The target was a serine/threonine protein kinase from Mycobacteriales, possibly a single domain of the full protein. Its binding site spanned several strands, short helical stretches and a loop rich in proline and glycine, mixing nonpolar patches with exposed charges. The binder was a nanobody of 113 residues, and both chains were numbered sequentially rather than by an antibody scheme. All structures and effects on binding described here came from computer prediction, not from experiment.

Target sequence: MGERGSLAAGQVIGGYTVIRTLGAGGMGTVYLVAHPRLPRHQALKVLSSALGGDPSFRERFRREADLAARLDHPNIVSVQDAGVDGDVMWIAMQYVDGTDTAAMLRDADGPLPAGTVVEIIAQVAAALDYAHAKGTLHRDVKPANILVVAPASDVRGPVGALPVPRALIGDFGVARLLSETTDLTGTGNMIGTLAYAAPEMFSGAPLTPAVDVYALAARCTNYSVAHRCSQRLISSR

Starting nanobody: DVQLVESGGGLVQPGGSLRLSCAASESSIEIYSIAWYRQGPGEQRELVAVINSRGNTAYADSVKGRFTISRDNAKNMVYLLMSNLRPEDTAVYYCNRPYRKPWGQGTQVTVSS

Predicted complex (target, then binder):
């Protein structure tokens, strides 16, 4: 079966006009959209409408969106607006011209260059440090949430040098919103990706910044050319 | 997703010029960066030039001053104008969004006397 609940090109949600789908996941779909008043494009995440009829969930959604919107860091995807349109909950965020590291890893002709991996990990680590200092955990650090900006998009590298990657991490707060949703489904199953979850997320222990660091360290292994970048990040704590 | 097809390659003498075309379909390229790459015999594919959605460009040292990348969003096209061609520019040239697969078939450029 194809996309259910997909919005059509030209449809308006929250004042934003849908141009096309950028990606789909278990909790919702991300669209390329046109801003209602300015000549610019944004990414709009639209959460499953099945949850939009629950006032309690909408209140938690608003709270998580507000927290994510306070994060202002060059390596964090900016949340620019959020709202509800009927039963449809949406988050407007910056559009990043590039790819995610899951697609990048899948599409590589071999191991990713070590310098590229180290640079991406360092930038995401800086973003996580910033967010943790503000009391915010990501809880879902994985390749699909790490975006890499296309060369020459906003920053020019030295002529003749390999482009320095620019990385941003997105979807702060989504895992917390999903965990509160498990009570609504009655199954206790987590919707997010478990392959990279830190062990303590299954034990009921209080969550700490270590869950994000554990997930980031797993990236170095998955990229197949990781040097000791993950050990340096972990050991310096 | 956007589909990209390369064309405009051929045989040319040293010092000559060619213009390569990257024709896009299925979707507009307006919001995307598009890059040209090349792969010579027995070599790895290398980035040659890139143009972002705002028209900013970057070039490999080996082609700077000789190659010009440009875009025409209304025609959904990206171009690579190659001037003062040298034998070492002989390669299959590809256009793609950075960091993406699949690669197209490319267009062969051969520079020989």

In the starting model, the binder's CDR1 placed Ile31 against target Leu32, His41 and Tyr95, while Tyr32 and Ser33 hydrogen-bonded to target Arg20 and Asp97, respectively. In CDR3, Tyr99 lay on target Thr99, Met104, Val148 and Pro151, and Lys101 engaged target Asp107 and Asp109. Each step altered the parent sequence, meaning the best design so far, and was judged against it.

The first step, Asn52Asp in CDR2, was predicted to be harmless but no more. Asn52 had only grazed target Ala152, whereas the similarly sized aspartate rested against Ala152 and Ser153. The closer contact brought no evident gain, and the parent sequence stayed.

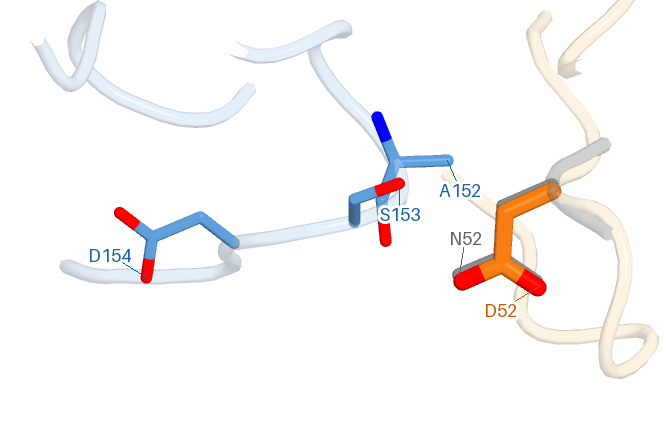
Asn52Asp beside target Ala152, Ser153 and Asp154, with the old side chain gray, the new one orange and target residues blue. The close-ups each come from a single predicted structure, whose polar contacts are dashed; the text counts only contacts that most of the models share.

Ser28Ile/Tyr32Lys, in CDR1, was predicted to bind worse. Ser28 had brushed target Arg20, and Tyr32 had hydrogen-bonded to it. The variant could not be placed reliably on the target. A lysine near Arg20 might have been repelled, but the effects of the two swaps could not be separated.

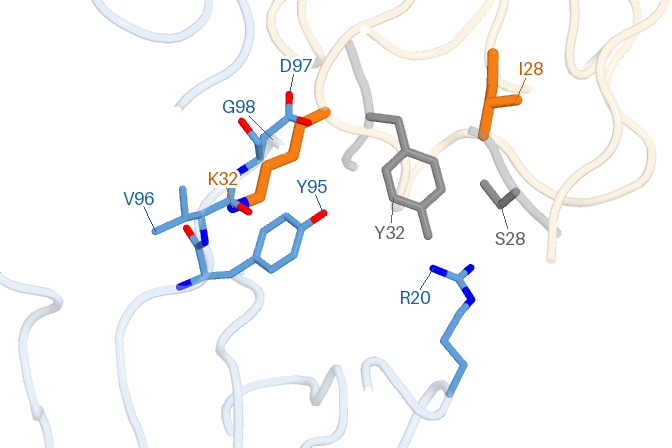
Ser28Ile/Tyr32Lys laid onto the parent's pose, near target Arg20, Tyr95 and Asp97.

For Ile31Trp/Ser33Tyr, the predicted effect was negative. Large aromatic rings replaced both the isoleucine on target Leu32, His41 and Tyr95 and the serine bonded to target Asp97. No dependable pose emerged, so crowding at either position remained only a plausible explanation.

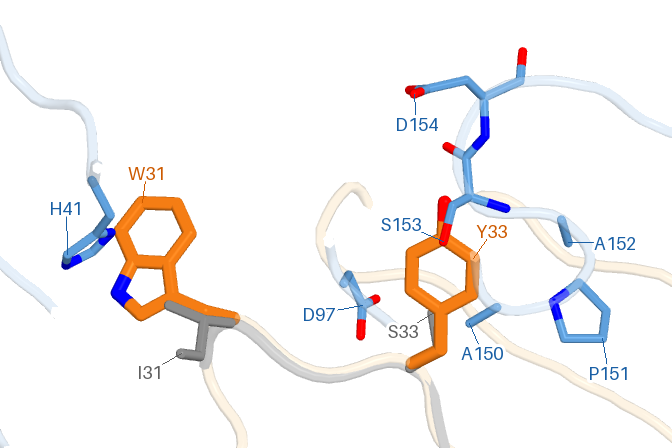
Ile31Trp/Ser33Tyr superimposed on the parent's pose, with target His41, Asp97 and Ala150 through Asp154.

With Arg97Leu in CDR3, predicted affinity decreased. The arginine had made only glancing contact with target Tyr95 and Gly98, and the leucine variant had no trustworthy binding geometry. Such light contacts did not explain the loss.

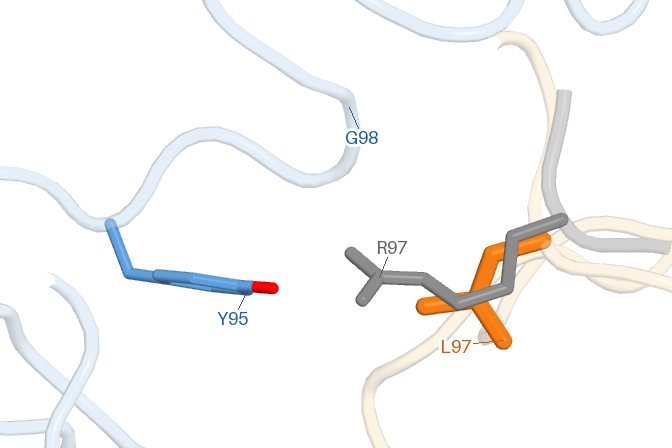
Arg97Leu next to target Tyr95 and Gly98.

Arg100Tyr, also in CDR3, was predicted to be damaging. Arg100 had sat loosely by target Gly98, Thr99 and Asp107, and the tyrosine variant's position was uncertain. Removing a positive charge near Asp107 may have cost an attraction that needed no tight contact.

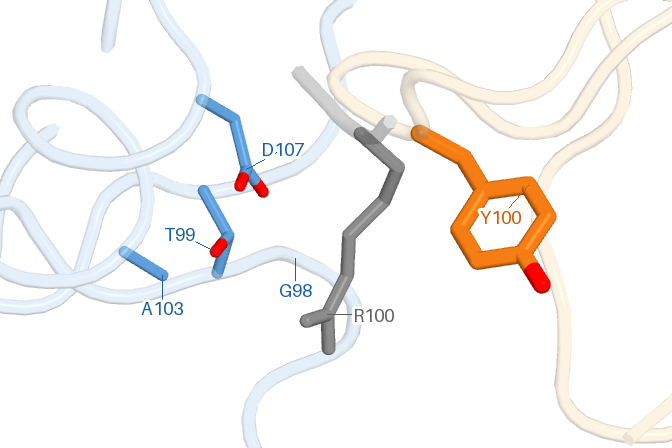
Arg100Tyr among target Gly98, Thr99, Ala103 and Asp107.

The CDR1 pair Ser27Glu/Ser33Met was predicted to be harmful, and again the complex was poorly defined. Ser27 had scarcely reached target Arg20, while Ser33 had offered target Asp97 a hydroxyl that methionine lacks. That loss was a reasonable suspect, although the glutamate could also have contributed.

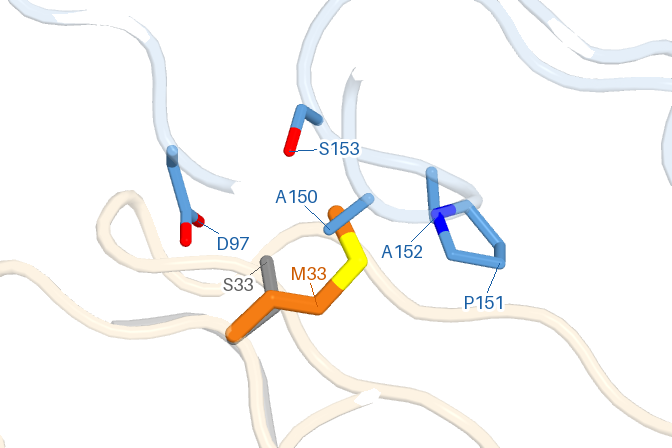
Ser33Met laid onto the parent's pose, beside target Asp97 and Ala150 through Ser153.

Arg54Leu/Tyr59Gln, in CDR2, lowered predicted affinity. Arg54 had held no consistent contact, and Tyr59 had only skimmed target Val159 and Gly160. The variant gave no reliable pose, and the old contacts offered no clear reason. The starting design remained the parent sequence.

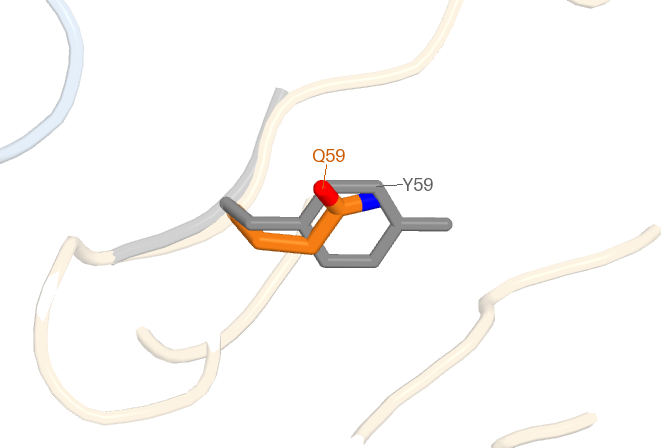
Tyr59Gln superimposed on the parent's pose, with no target residue close enough to be drawn.

Thr57Arg/Tyr59Arg, also in CDR2, was predicted to bind better. Position 57 stayed peripheral, trading a light touch on target Arg156 for others on Ala152, Ser153 and Asp154. Arg59, however, formed a salt bridge and a backbone hydrogen bond with Asp154, an acidic partner well suited to arginine. Elsewhere, binder Arg97 gained a salt bridge to target Asp97, while Pro98 and Tyr99 lost their packing on target Pro151. This variant became the parent sequence.

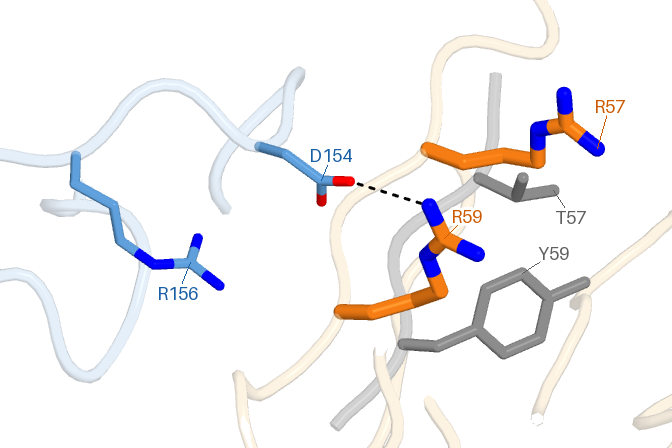
Thr57Arg/Tyr59Arg with target Asp154 and Arg156.

Arg57Val was predicted to be tolerated, with essentially no change. Valine grazed target Ala152, Ser153 and Asp154 just as arginine had. Position 57 thus seemed not to need a charge in this pose, suggesting that Arg59 had supplied the preceding gain. Arg57 was retained.

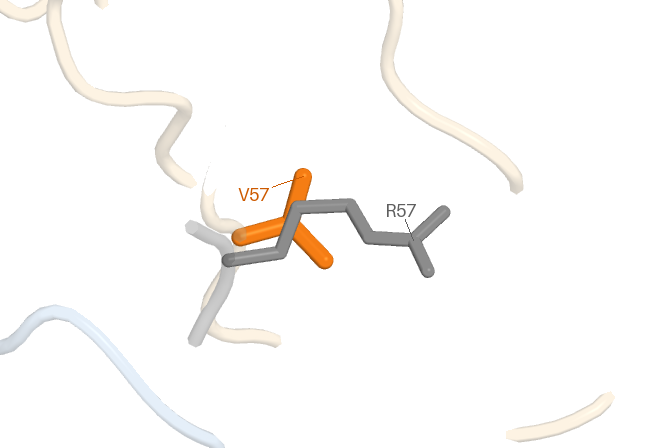
Arg57Val, with no target residue near enough to be shown.

The predicted effect of Asn56His/Pro98Met was negative. Asn56 in CDR2 had rested on target Ala152, and Pro98 in CDR3 on target Ala150, but the variant could not be positioned with confidence. Losing the rigid proline may have loosened CDR3, though neither swap was tested alone.

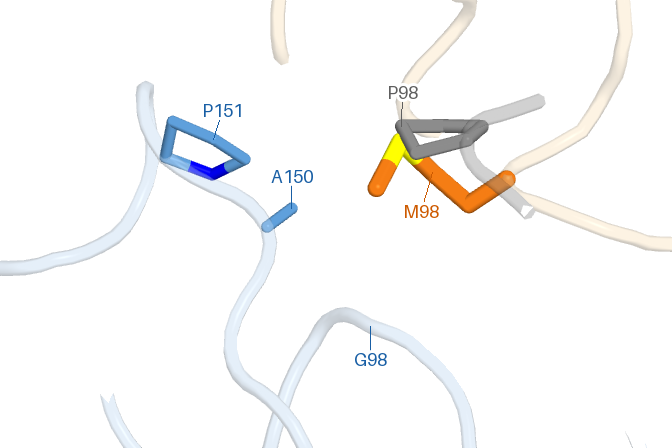
Pro98Met near target Gly98, Ala150 and Pro151.

Ile31Thr, in CDR1, was predicted to bind far better. Threonine kept isoleucine's packing on target Leu32, gave up His41 and Tyr95, and hydrogen-bonded to target Arg20 through both side chain and backbone. Its methyl and hydroxyl groups apparently suited a spot where nonpolar and charged residues met.

The whole pose also shifted. Binder Val50 gained packing on target Ala152, and Pro98 and Tyr99 returned to Pro151. Ser33 lost its backbone bond to target Asp97, Arg97 lost its salt bridge, and Ala58 left target Pro163. The benefit therefore probably reached beyond one residue, and Thr31 entered the parent sequence.

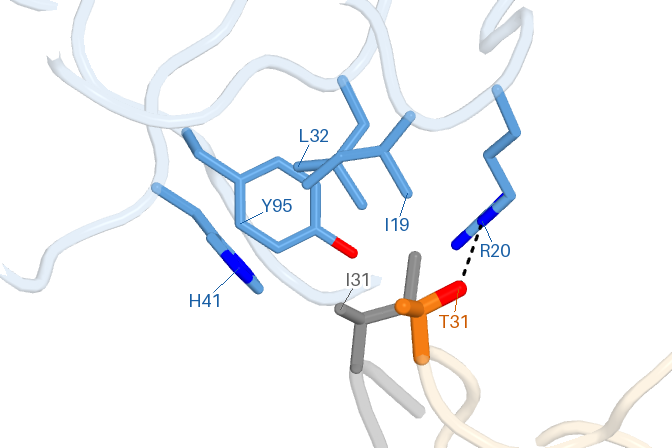
Ile31Thr surrounded by target Ile19, Arg20, Leu32, His41 and Tyr95.

Arg57Thr/Arg59Tyr, which restored the original CDR2 residues, was predicted to be severely damaging. In the shifted pose, both arginines had lain against target Val159, and Arg59 had formed backbone-to-backbone hydrogen bonds with Gly160 and Leu162. Thr57 merely brushed target Ala152, Tyr59 made no lasting contact, and binder Arg100 lost a salt bridge to target Asp107. The long side chains may have helped hold the two backbones together.

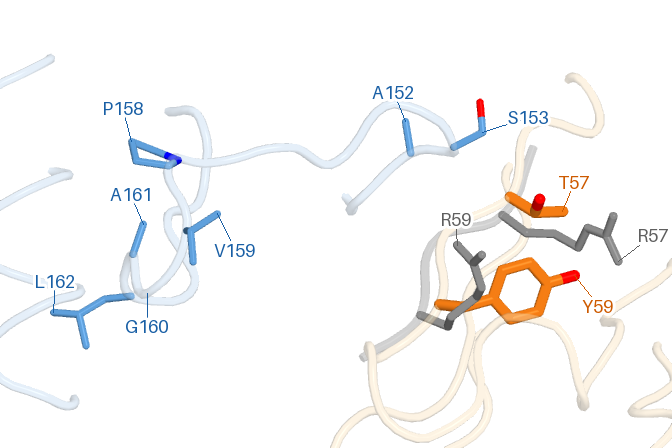
Arg57Thr/Arg59Tyr beside target Ala152, Ser153 and Pro158 through Leu162.

With Ala58Phe in CDR2, predicted affinity decreased. Alanine had nestled against target Ala152 and Leu162, whereas the ring lay on Pro151 and Pro163, and framework Leu47 lost contact with Leu162. New contacts from binder Arg45 to target Asp109 and from Pro98 to Ala150 did not compensate. The bulkier residue probably disturbed a close fit.

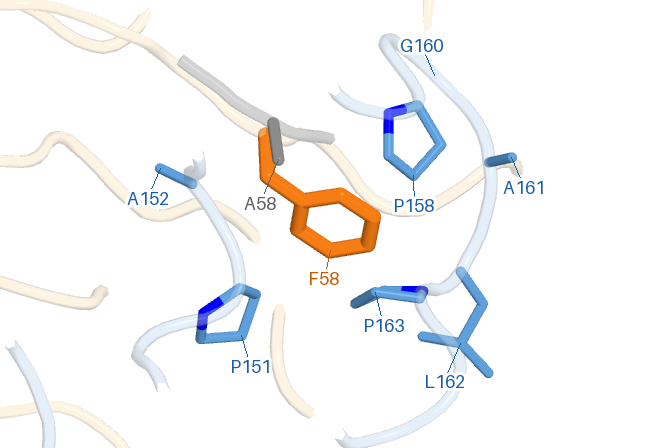
Ala58Phe among target Pro151, Ala152, Leu162 and Pro163.

Ser33Glu/Arg59Lys was predicted to bind far worse. Glu33 reached target Ala150 through Ser153, hydrogen-bonding to Ala152 and Ser153, but replaced serine's bond to target Asp97 with a close approach of negative charges. Lys59 preserved the backbone pairing yet lost packing on target Val159. Binder Arg45 gained its salt bridge to Asp109, while Arg100 lost its own to Asp107. Repulsion was a likely cause, though the lysine's share was unknown.

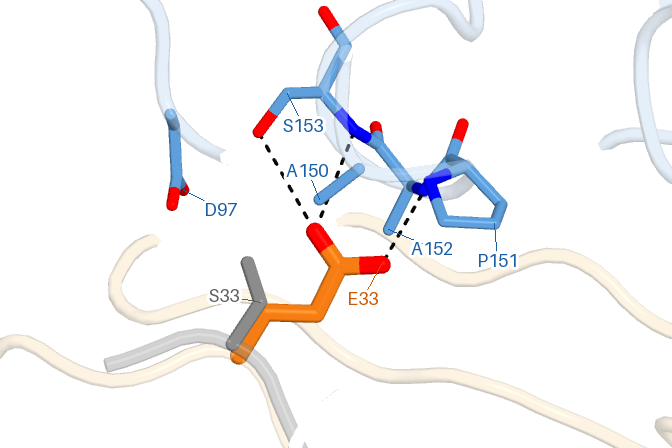
Ser33Glu next to target Asp97 and Ala150 through Ser153.

Asn56Lys/Lys101Gly was predicted to be advantageous. Asn56 had barely reached target Ala152 and Val155, but the longer lysine lay against Val155 and hydrogen-bonded to its backbone. In CDR3, Gly101 gave up packing on target Asp107 while keeping the backbone hydrogen bond. Binder Arg45 bridged to target Asp109, Arg59 packed against Gly160, and Pro98 moved from Pro151 to Ala150. Neither swap could be credited alone, and both were carried forward.

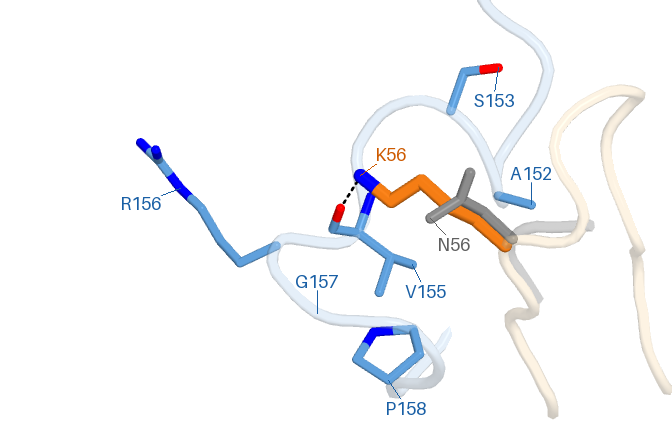
Asn56Lys with target Ala152, Ser153 and Val155 through Pro158.

The best design overall was therefore Ile31Thr/Asn56Lys/Thr57Arg/Tyr59Arg/Lys101Gly. It had a confidently modelled interface and was predicted to bind far better than the starting nanobody.

Final nanobody: DVQLVESGGGLVQPGGSLRLSCAASESSIETYSIAWYRQGPGEQRELVAVINSRGKRARADSVKGRFTISRDNAKNMVYLLMSNLRPEDTAVYYCNRPYRGPWGQGTQVTVSS

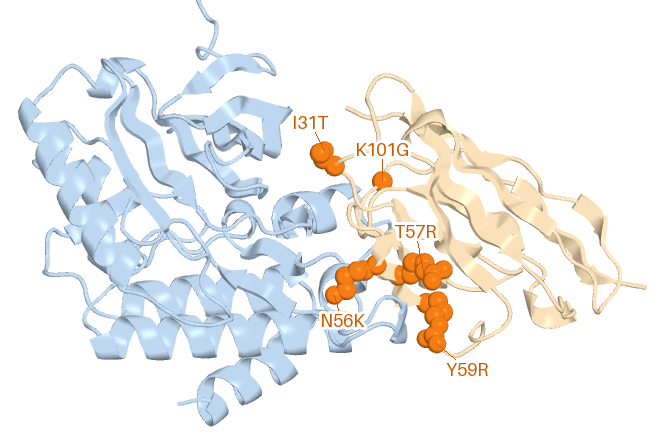
The final complex, with the target pale blue, the binder pale orange and side chains that differ from the start as orange spheres.

Taken together, the predictions favored small hydroxyl-bearing residues in CDR1: threonine at binder position 31 for target Arg20 and Leu32, and serine at 33 for target Asp97. In CDR2, they favored a small residue at 58 flanked by arginines, especially Arg59, with the backbone paired to target Pro158, Gly160 and Leu162. Lysine at 56, reaching target Val155, was favored in combination with glycine at 101. Pro98 and Tyr99 covered the target's nonpolar surface around Met104, Val148, Ala150 and Pro151, while Arg100 and Arg45 met its acidic Asp107 and Asp109. The predictions argued against bulk at 58 and against uncharged replacements for Arg97 or Arg100. On the weaker evidence of paired swaps, they also disfavored tryptophan at 31, lysine at 32, and large or acidic residues at 33.